The target is a bacterial rhodanese-related sulfurtransferase.

Target sequence: MNTLARLQTWYLAQCNGEWEHSSGVNIQSCDNPGWWVTINLTGTALQTQQFAEIAEGVDDLRFALGSHWLSCYIENGTWHGAGDETMLERILEVFLGWAEDNVGSLE

Starting nanobody, numbered sequentially along the chain: QVQLQESGGGLVQAGGSLRLSCAASGYSVSDLIMGWYRQAPGKEREFVAAILSSGSTKYADSVKGRFTISRDNAKNTVYLQMNSLKPEDTAVYYCAAAYSNNPGSRYYWGQGTQVTVSS

The two are predicted to dock like this:
Amino acid sequence: MNTLARLQTWYLAQCNGEWEHSSGVNIQSCDNPGWWVTINLTGTALQTQQFAEIAEGVDDLRFALGSHWLSCYIENGTWHGAGDETMLERILEVFLGWAEDNVGSLE
Amino acid sequence: QVQLQESGGGLVQAGGSLRLSCAASGYSVSDLIMGWYRQAPGKEREFVAAILSSGSTKYADSVKGRFTISRDNAKNTVYLQMNSLKPEDTAVYYCAAAYSNNPGSRYYWGQGTQVTVSS
């Protein structure tokens, strides 16, 4: 199953008539060319799970230091993944790998 | 686009103090995330201190208690007060600014000012 299909499957599994009305998944571009993905964890099984932060080519404020960068973290109940223009699939794979490992097999 | 000019670098004996200045033009420093970074020869550029638009500050562990970042909105200037300087603080110090709080926001950089701490 490709990365987009895995994301759609995960998204559908979270839909309960309430969660999806609170900006559950957002994918947008950044000014420093790249991608920014936010996923609302509040009200999902992932809400209490720990995520090991990824920081490649970014500083302590998560700002890019050059043209190759990736930053993935949880803040205020929201999972954030951001990366340079080549990173969109990698960001989604990081999220889905973590989500699948921490709540078992999706059914 | 914001433009940044550092000043106040120089040679100082260990245990001494120095104040760096970063004059900004093009934008108000109160609307920016402002920071100081440093780079020693043969090393990667490293974070020193930042002041957020809210006024909240952050420091690298290696400088906590010795360095203080501040800003003067009327002069559109950010300062780094460096006390109890050590030889390992020797580096080129860069002022940095970001317009956005988005992840991956890029910095706009000054040209840097040399700080040399003699033992």

Every structure and outcome here is computed, and none comes from a measurement.

## Round 1

What does S100→W + S105→K do to the starting nanobody?

Computed binding goes down. Binder S105 originally rests against target F63, which S100 only grazes. Larger side chains may crowd that ring, but the variant cannot be placed reliably, so its contacts are unknown. The starting design remains the running best.

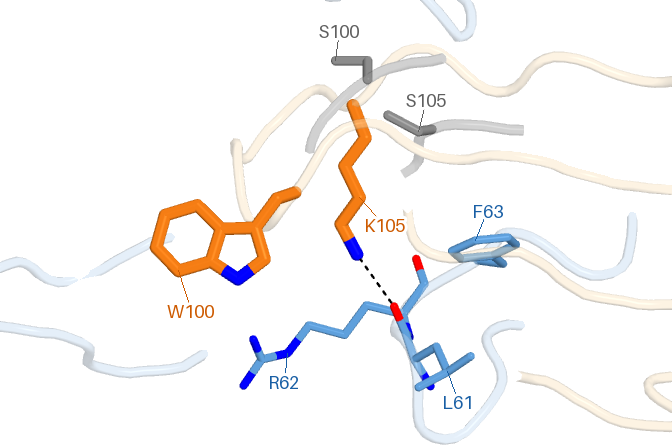
S100→W + S105→K near target L61, R62 and F63, with old side chains gray, new ones orange and target residues blue. Only one of the repeated predictions is pictured each time, with dashes for its possible hydrogen bonds; a bond that most other predictions lack is treated as absent in the text.

## Round 2

How does the binder fare with S100→W + G104→W?

It is less likely to bind, by the model, and both edits are dropped. Binder S100 brushes target F63, and G104 brushes target N32 and W69. No dependable pose emerges afterward, though two tryptophans could be too bulky for this stretch of the binder's CDR3 loop.

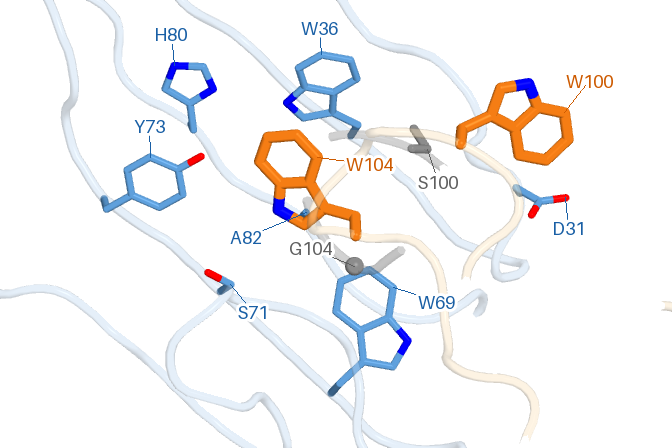
S100→W + G104→W with target D31, W36, W69 and Y73.

## Round 3

What follows from A98→N + S105→G?

The pair lowers computed binding and is set aside. Both original residues lie against target F63. Asparagine brings a polar amide and glycine removes a side chain, so either might spoil the fit around that nonpolar ring, but the new arrangement is too uncertain to tell.

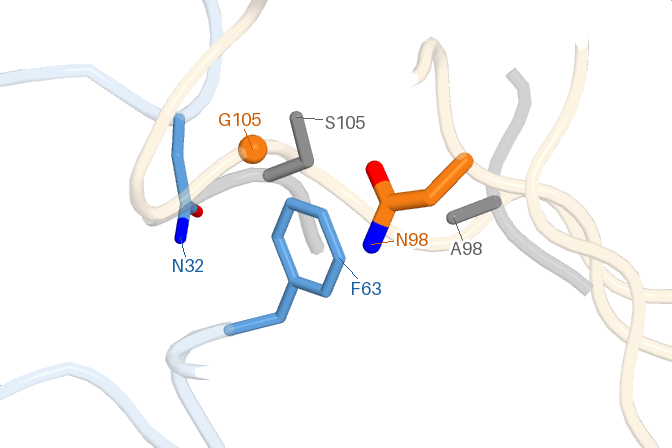
A98→N + S105→G beside target N32 and F63.

## Round 4

Which way does G104→M + Y107→F move the prediction?

Computed binding falls sharply, leaving the running best unchanged. Binder Y107 touches target F63 and hydrogen-bonds to target D59, while G104 skims target N32 and W69. Phenylalanine lacks tyrosine's hydroxyl, and methionine restricts a backbone that glycine leaves flexible. Without a trustworthy pose, neither change can be singled out.

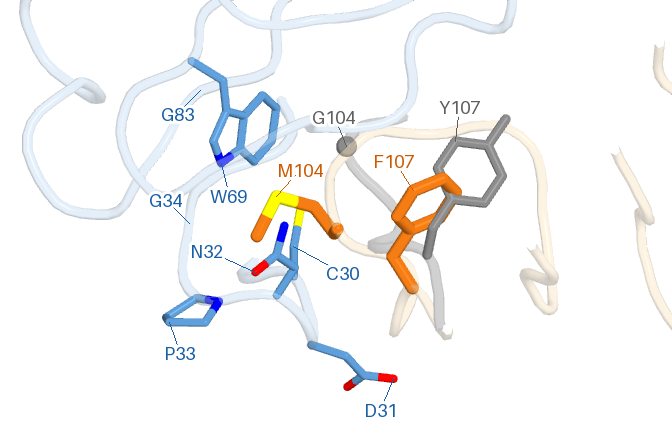
G104→M + Y107→F laid onto the earlier design's pose, near target D31, N32 and W69.

## Round 5

What happens with N102→D + G104→W?

By the model, binding becomes less likely, so neither edit stays. Binder N102 sits against target W36, with G104 at the fringe of the interface. A negative charge beside an aromatic face could be costly, as could bulk at the glycine, although the variant's contacts remain unresolved.

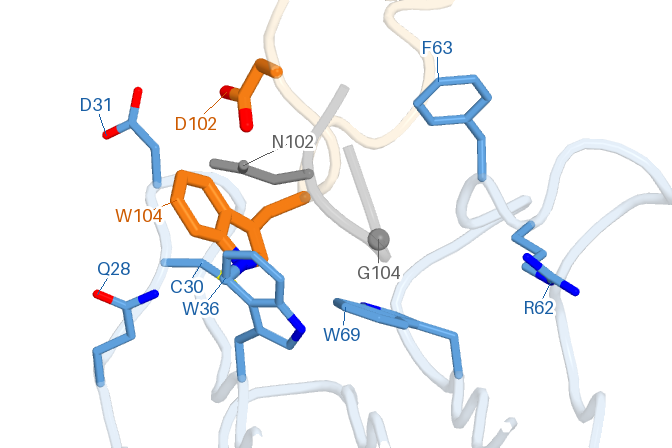
N102→D + G104→W among target C30, D31, W36 and W69.

## Round 6

How does K58→V + A98→W compare with the running best?

It is far less likely to bind, by the model, and is discarded. Binder K58 lies along target L61 and hydrogen-bonds to the backbone of target D60, while A98 meets target F63. Valine's side chain cannot make that bond, and tryptophan may not fit where alanine does. No reliable pose is available to test either idea.

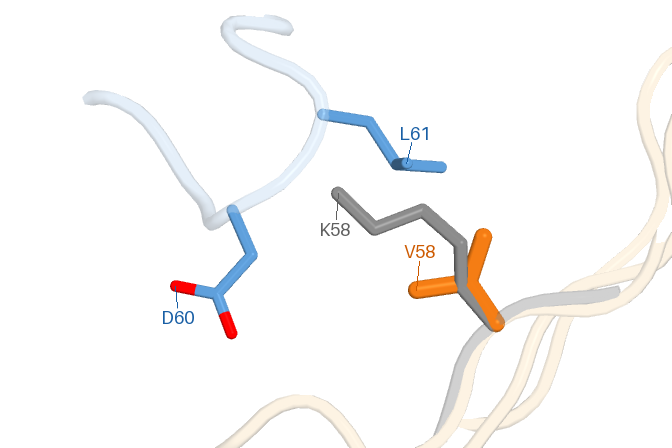
K58→V laid onto the earlier design's pose, beside target D60 and L61.

## Round 7

What is the effect of P103→A + S105→D?

Computed binding drops steeply, and the starting design stands. Binder P103 nestles against target W36 and A82, and S105 against target F63. The variant's placement is uncertain, but losing proline plausibly costs both nonpolar surface and loop rigidity, while aspartate would bring charge toward the phenyl ring.

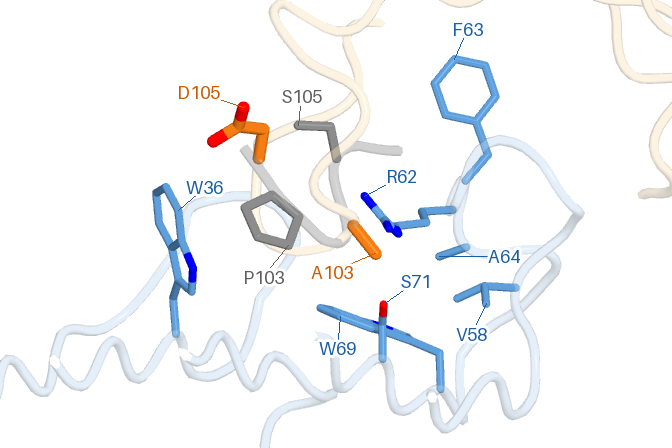
P103→A + S105→D with target W36, R62, F63 and W69.

## Round 8

Where does K58→Y + N101→K leave the design?

Its computed binding is lower, so the edits are not kept. Beforehand, binder K58 reaches target L61 and the D60 backbone, while N101 has only glancing contact with target F63. A rigid tyrosine may be unable to follow lysine's path, though the model settles on no clear new arrangement.

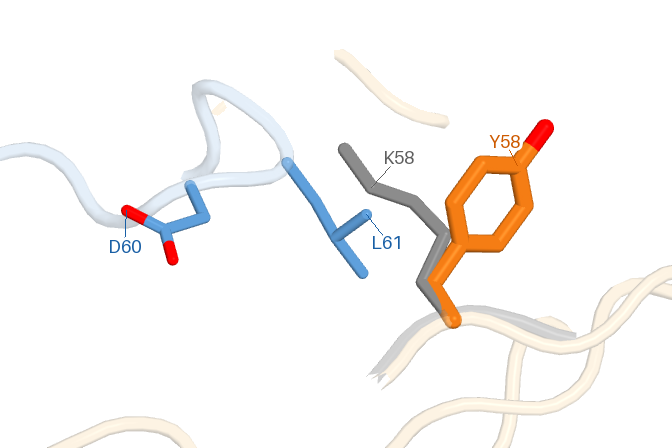
K58→Y overlaid on the earlier design's pose, with target D60 and L61.

## Round 9

What does the model make of N102→F + G104→L?

It rates the variant less likely to bind, and the running best holds. Binder N102 originally leans on target W36, and G104 lightly meets target N32 and W69. Phenylalanine could in principle stack on tryptophan, but that takes suitable geometry, and no credible pose shows it here.

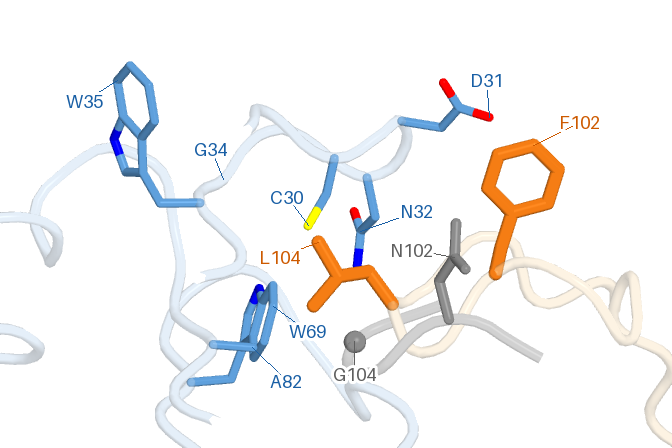
N102→F + G104→L laid onto the earlier design's pose, near target C30, D31, N32 and W69.

## Round 10

How does S105→L + R106→S turn out?

Computed binding declines, and both edits are left behind. Binder S105 contacts target F63, and R106 just reaches target N32. Leucine ordinarily suits a phenyl ring, so space may be limited, or the arginine may matter more than its faint contact suggests. The new contacts cannot be assigned.

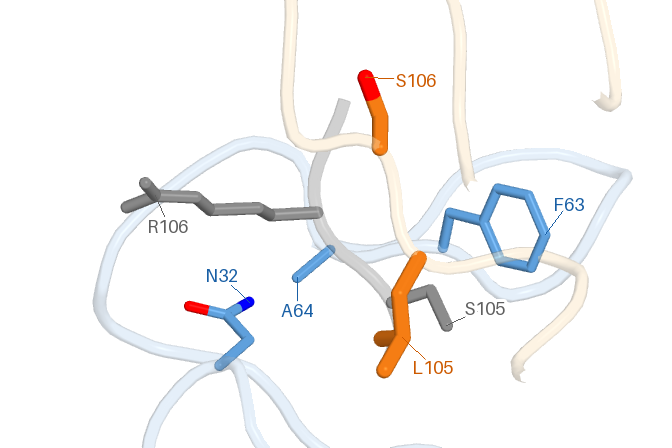
S105→L + R106→S overlaid on the earlier design's pose, with target N32, F63 and A64.

## Round 11

What comes of I33→L + S105→Y?

The binder is less likely to bind, by the model, so nothing carries forward. Its I33, in CDR1, grazes target L61 and F63, and S105 adjoins the same F63. Tyrosine may be too large there, but the pose is unsettled and the reshaped side chain at 33 could also contribute.

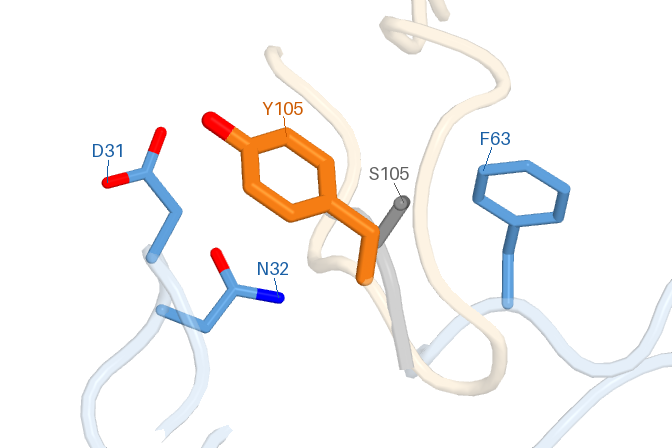
S105→Y near target D31, N32 and F63.

## Round 12

What does S53→R + Y107→M do to the prediction?

Computed binding goes up a great deal, and this variant becomes the running best. Binder M107 keeps tyrosine's contact with target F63 while giving up the hydrogen bond to target D59. Elsewhere, binder G104 gains a backbone-to-backbone hydrogen bond with target D31.

A flexible nonpolar side chain may let CDR3 settle more comfortably around F63. Binder position 53 has no lasting target contact as either serine or arginine, which makes 107 the easier explanation, but the two edits are not tested separately.

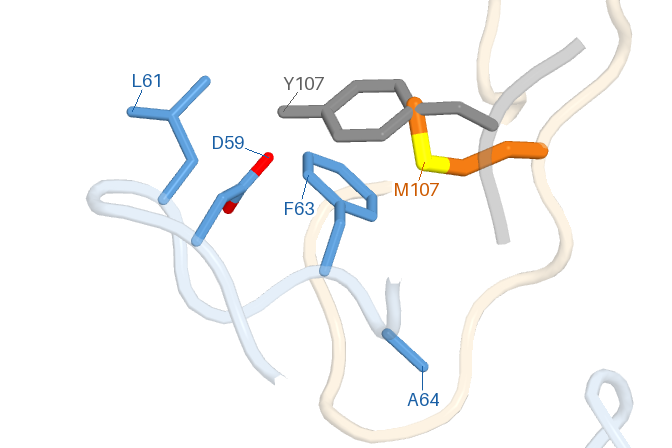
Y107→M with target D59, L61, F63 and A64.

## Round 13

How does that design respond to K58→R + M107→L?

It is more likely to bind, by the model, and both edits join the running best. Binder R58 lies against target L61, as lysine did, and L107 takes over methionine's contact with target F63. Binder R106 now also presses against target N32.

Leucine is nonpolar like methionine but branched and less mobile, which may steady the loop. Arginine retains a long chain to lay along L61. Either could account for the gain.

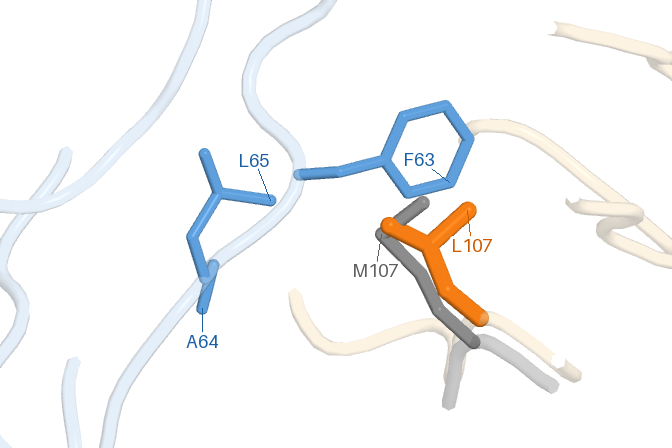
M107→L beside target F63, A64 and L65.

## Round 14

What results from A50→V + R58→N?

A large fall in computed binding rules the pair out. Binder V50 meets target L61 more fully than alanine did, but N58 loses arginine's hold on that residue. The backbone bond between binder G104 and target D31 also disappears. Asparagine seems too short to reach L61, and valine may nudge the binder out of alignment.

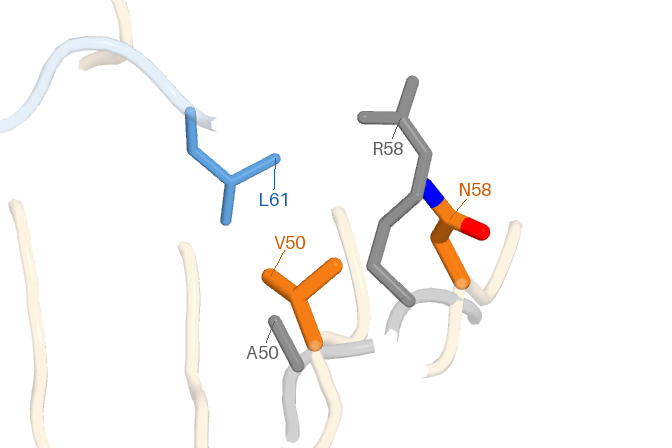
A50→V + R58→N around target L61.

## Round 15

How does the design fare with R53→S + G104→N?

By the model it is much less likely to bind, and the running best is retained. Binder position 53 makes no stable contact either way. Binder G104 bonds through its backbone to those of target D31 and N32, whereas N104 keeps only the N32 bond and adds contacts with target C30 and W36. Binder R106 also comes away from D31.

A side chain at 104 probably disturbs the close approach of the two backbones, though an indirect contribution from R53 cannot be excluded.

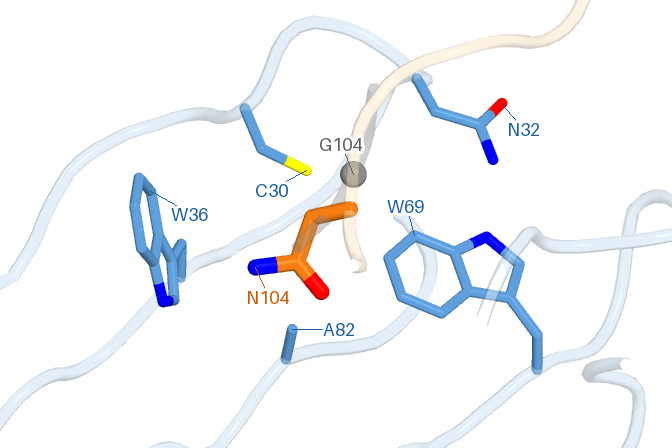
G104→N among target C30, N32, W36, W69 and A82.

## Round 16

What is the outcome of S105→F + L107→Q?

Computed binding goes down markedly, and neither edit is adopted. Where serine only skimmed target N32 and F63, binder F105 touches target W36 and makes a backbone hydrogen bond to N32. Binder Q107 keeps leucine's F63 contact and adds bonds to target N32 and the backbones of target R62 and A64.

The binder shifts, bringing its Y37 and A96 onto F63 and its N102 into a bond with target Y73. However, binder P103 leaves W36, and G104 loses its backbone bonds to target D31 and N32. The new contacts apparently cannot replace the loop's previous seating.

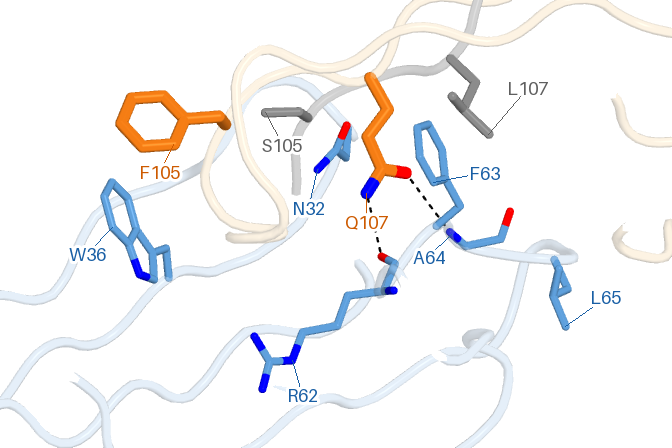
S105→F + L107→Q with target N32, W36, R62, F63 and A64.

## Round 17

Which way does A50→Y + L107→F take the design?

Computed binding sinks a long way, so the pair is dropped. Binder A50 scarcely reached target L61, whereas Y50 rests on target L61 and D59 and hydrogen-bonds to the latter. Binder F107 still meets target F63, now joined by N101, but G104 loses its bond to target D31. The added aromatic bulk may pull CDR3 away from that backbone pairing.

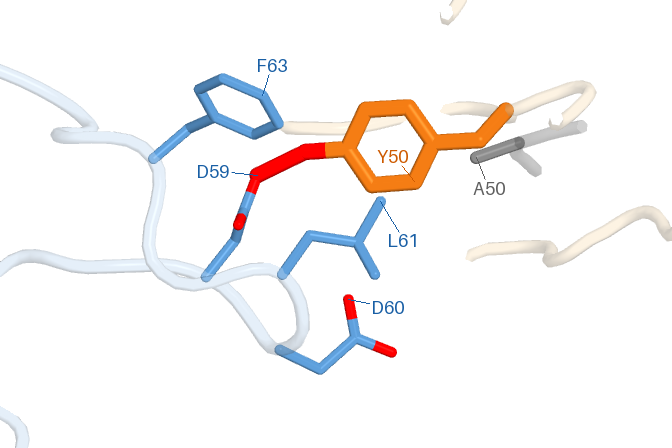
A50→Y near target D59, D60, L61 and F63.

## Round 18

What happens under I33→L + L107→F?

The variant is far less likely to bind, by the model, and is not kept. Both binder positions touch target F63 before and after, and S105 gains contact with it, so the contacts do not explain the loss. Phenylalanine at 107 also accompanies the large drops in rounds 4 and 17, which suggests a poor fit for its ring, although it never appears alone.

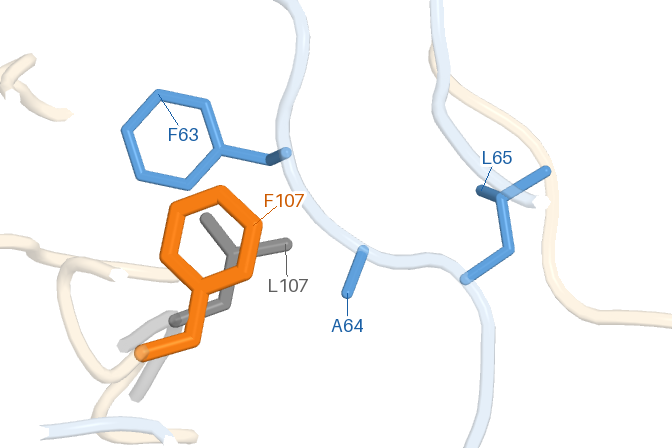
L107→F beside target F63, A64 and L65.

## Round 19

How does R58→K + P103→L compare with the running best?

Its computed binding is much lower, and the running best stays. Binder position 58 keeps its contact with target L61. Binder L103 retains proline's contacts with target W36 and Y73 and adds target R62 and A82. Yet binder I33 parts from target F63, and G104 loses its bond to target D31. Proline's ring may hold the neighboring glycine in place, though the return to lysine could share the blame.

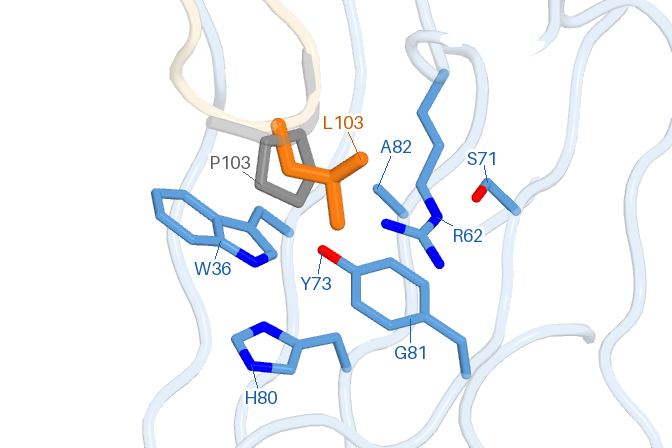
P103→L among target W36, R62, Y73 and A82.

## What the predictions favor

The best design overall comes from round 13 and carries S53→R + K58→R + Y107→L relative to the start. It is far more likely to bind than the starting nanobody, by the model, and its interface is predicted with moderate confidence.

Final sequence: QVQLQESGGGLVQAGGSLRLSCAASGYSVSDLIMGWYRQAPGKEREFVAAILRSGSTRYADSVKGRFTISRDNAKNTVYLQMNSLKPEDTAVYYCAAAYSNNPGSRLYWGQGTQVTVSS

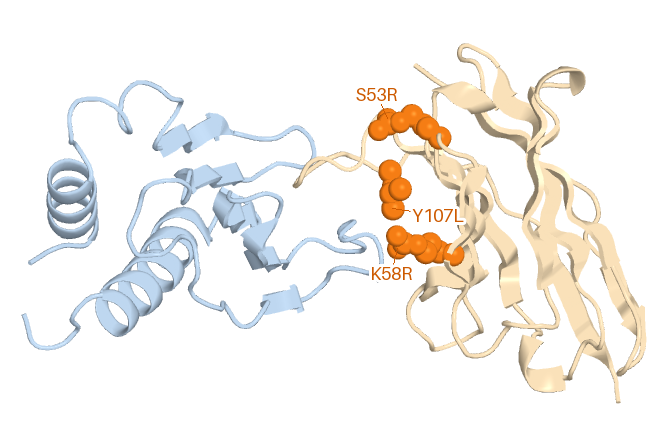
The whole final complex, with the target pale blue, the binder pale orange and side chains that differ from the start as orange spheres.

The predictions favor aliphatic side chains around target F63, supplied by binder I33, A98 and L107. Nearby, binder F47 and the long R58 cover target L61. Framework Y37 hydrogen-bonds to target D59 and, with binder W109, rests on target L65.

They also favor a CDR3 that lies close along the target. Binder N102 meets target W36, the rigid P103 meets target W36 and Y73, and R106 lies against target D31 and N32. Glycine at 104 pairs its backbone with those same two residues. Its bond to D31 arrives with the largest gain and is missing in most later losses. Binder R53 is retained without an evident contact role.

The predictions disfavor variants that replace binder P103 or G104, enlarge A50 or A98, shorten residue 58, exchange the small S105, or put phenylalanine or glutamine at 107. All of these edits come in pairs, so each preference is an inference. Overall, the model prefers a snug nonpolar fit around target F63 with the backbone pairing intact over extra contacts that disturb it.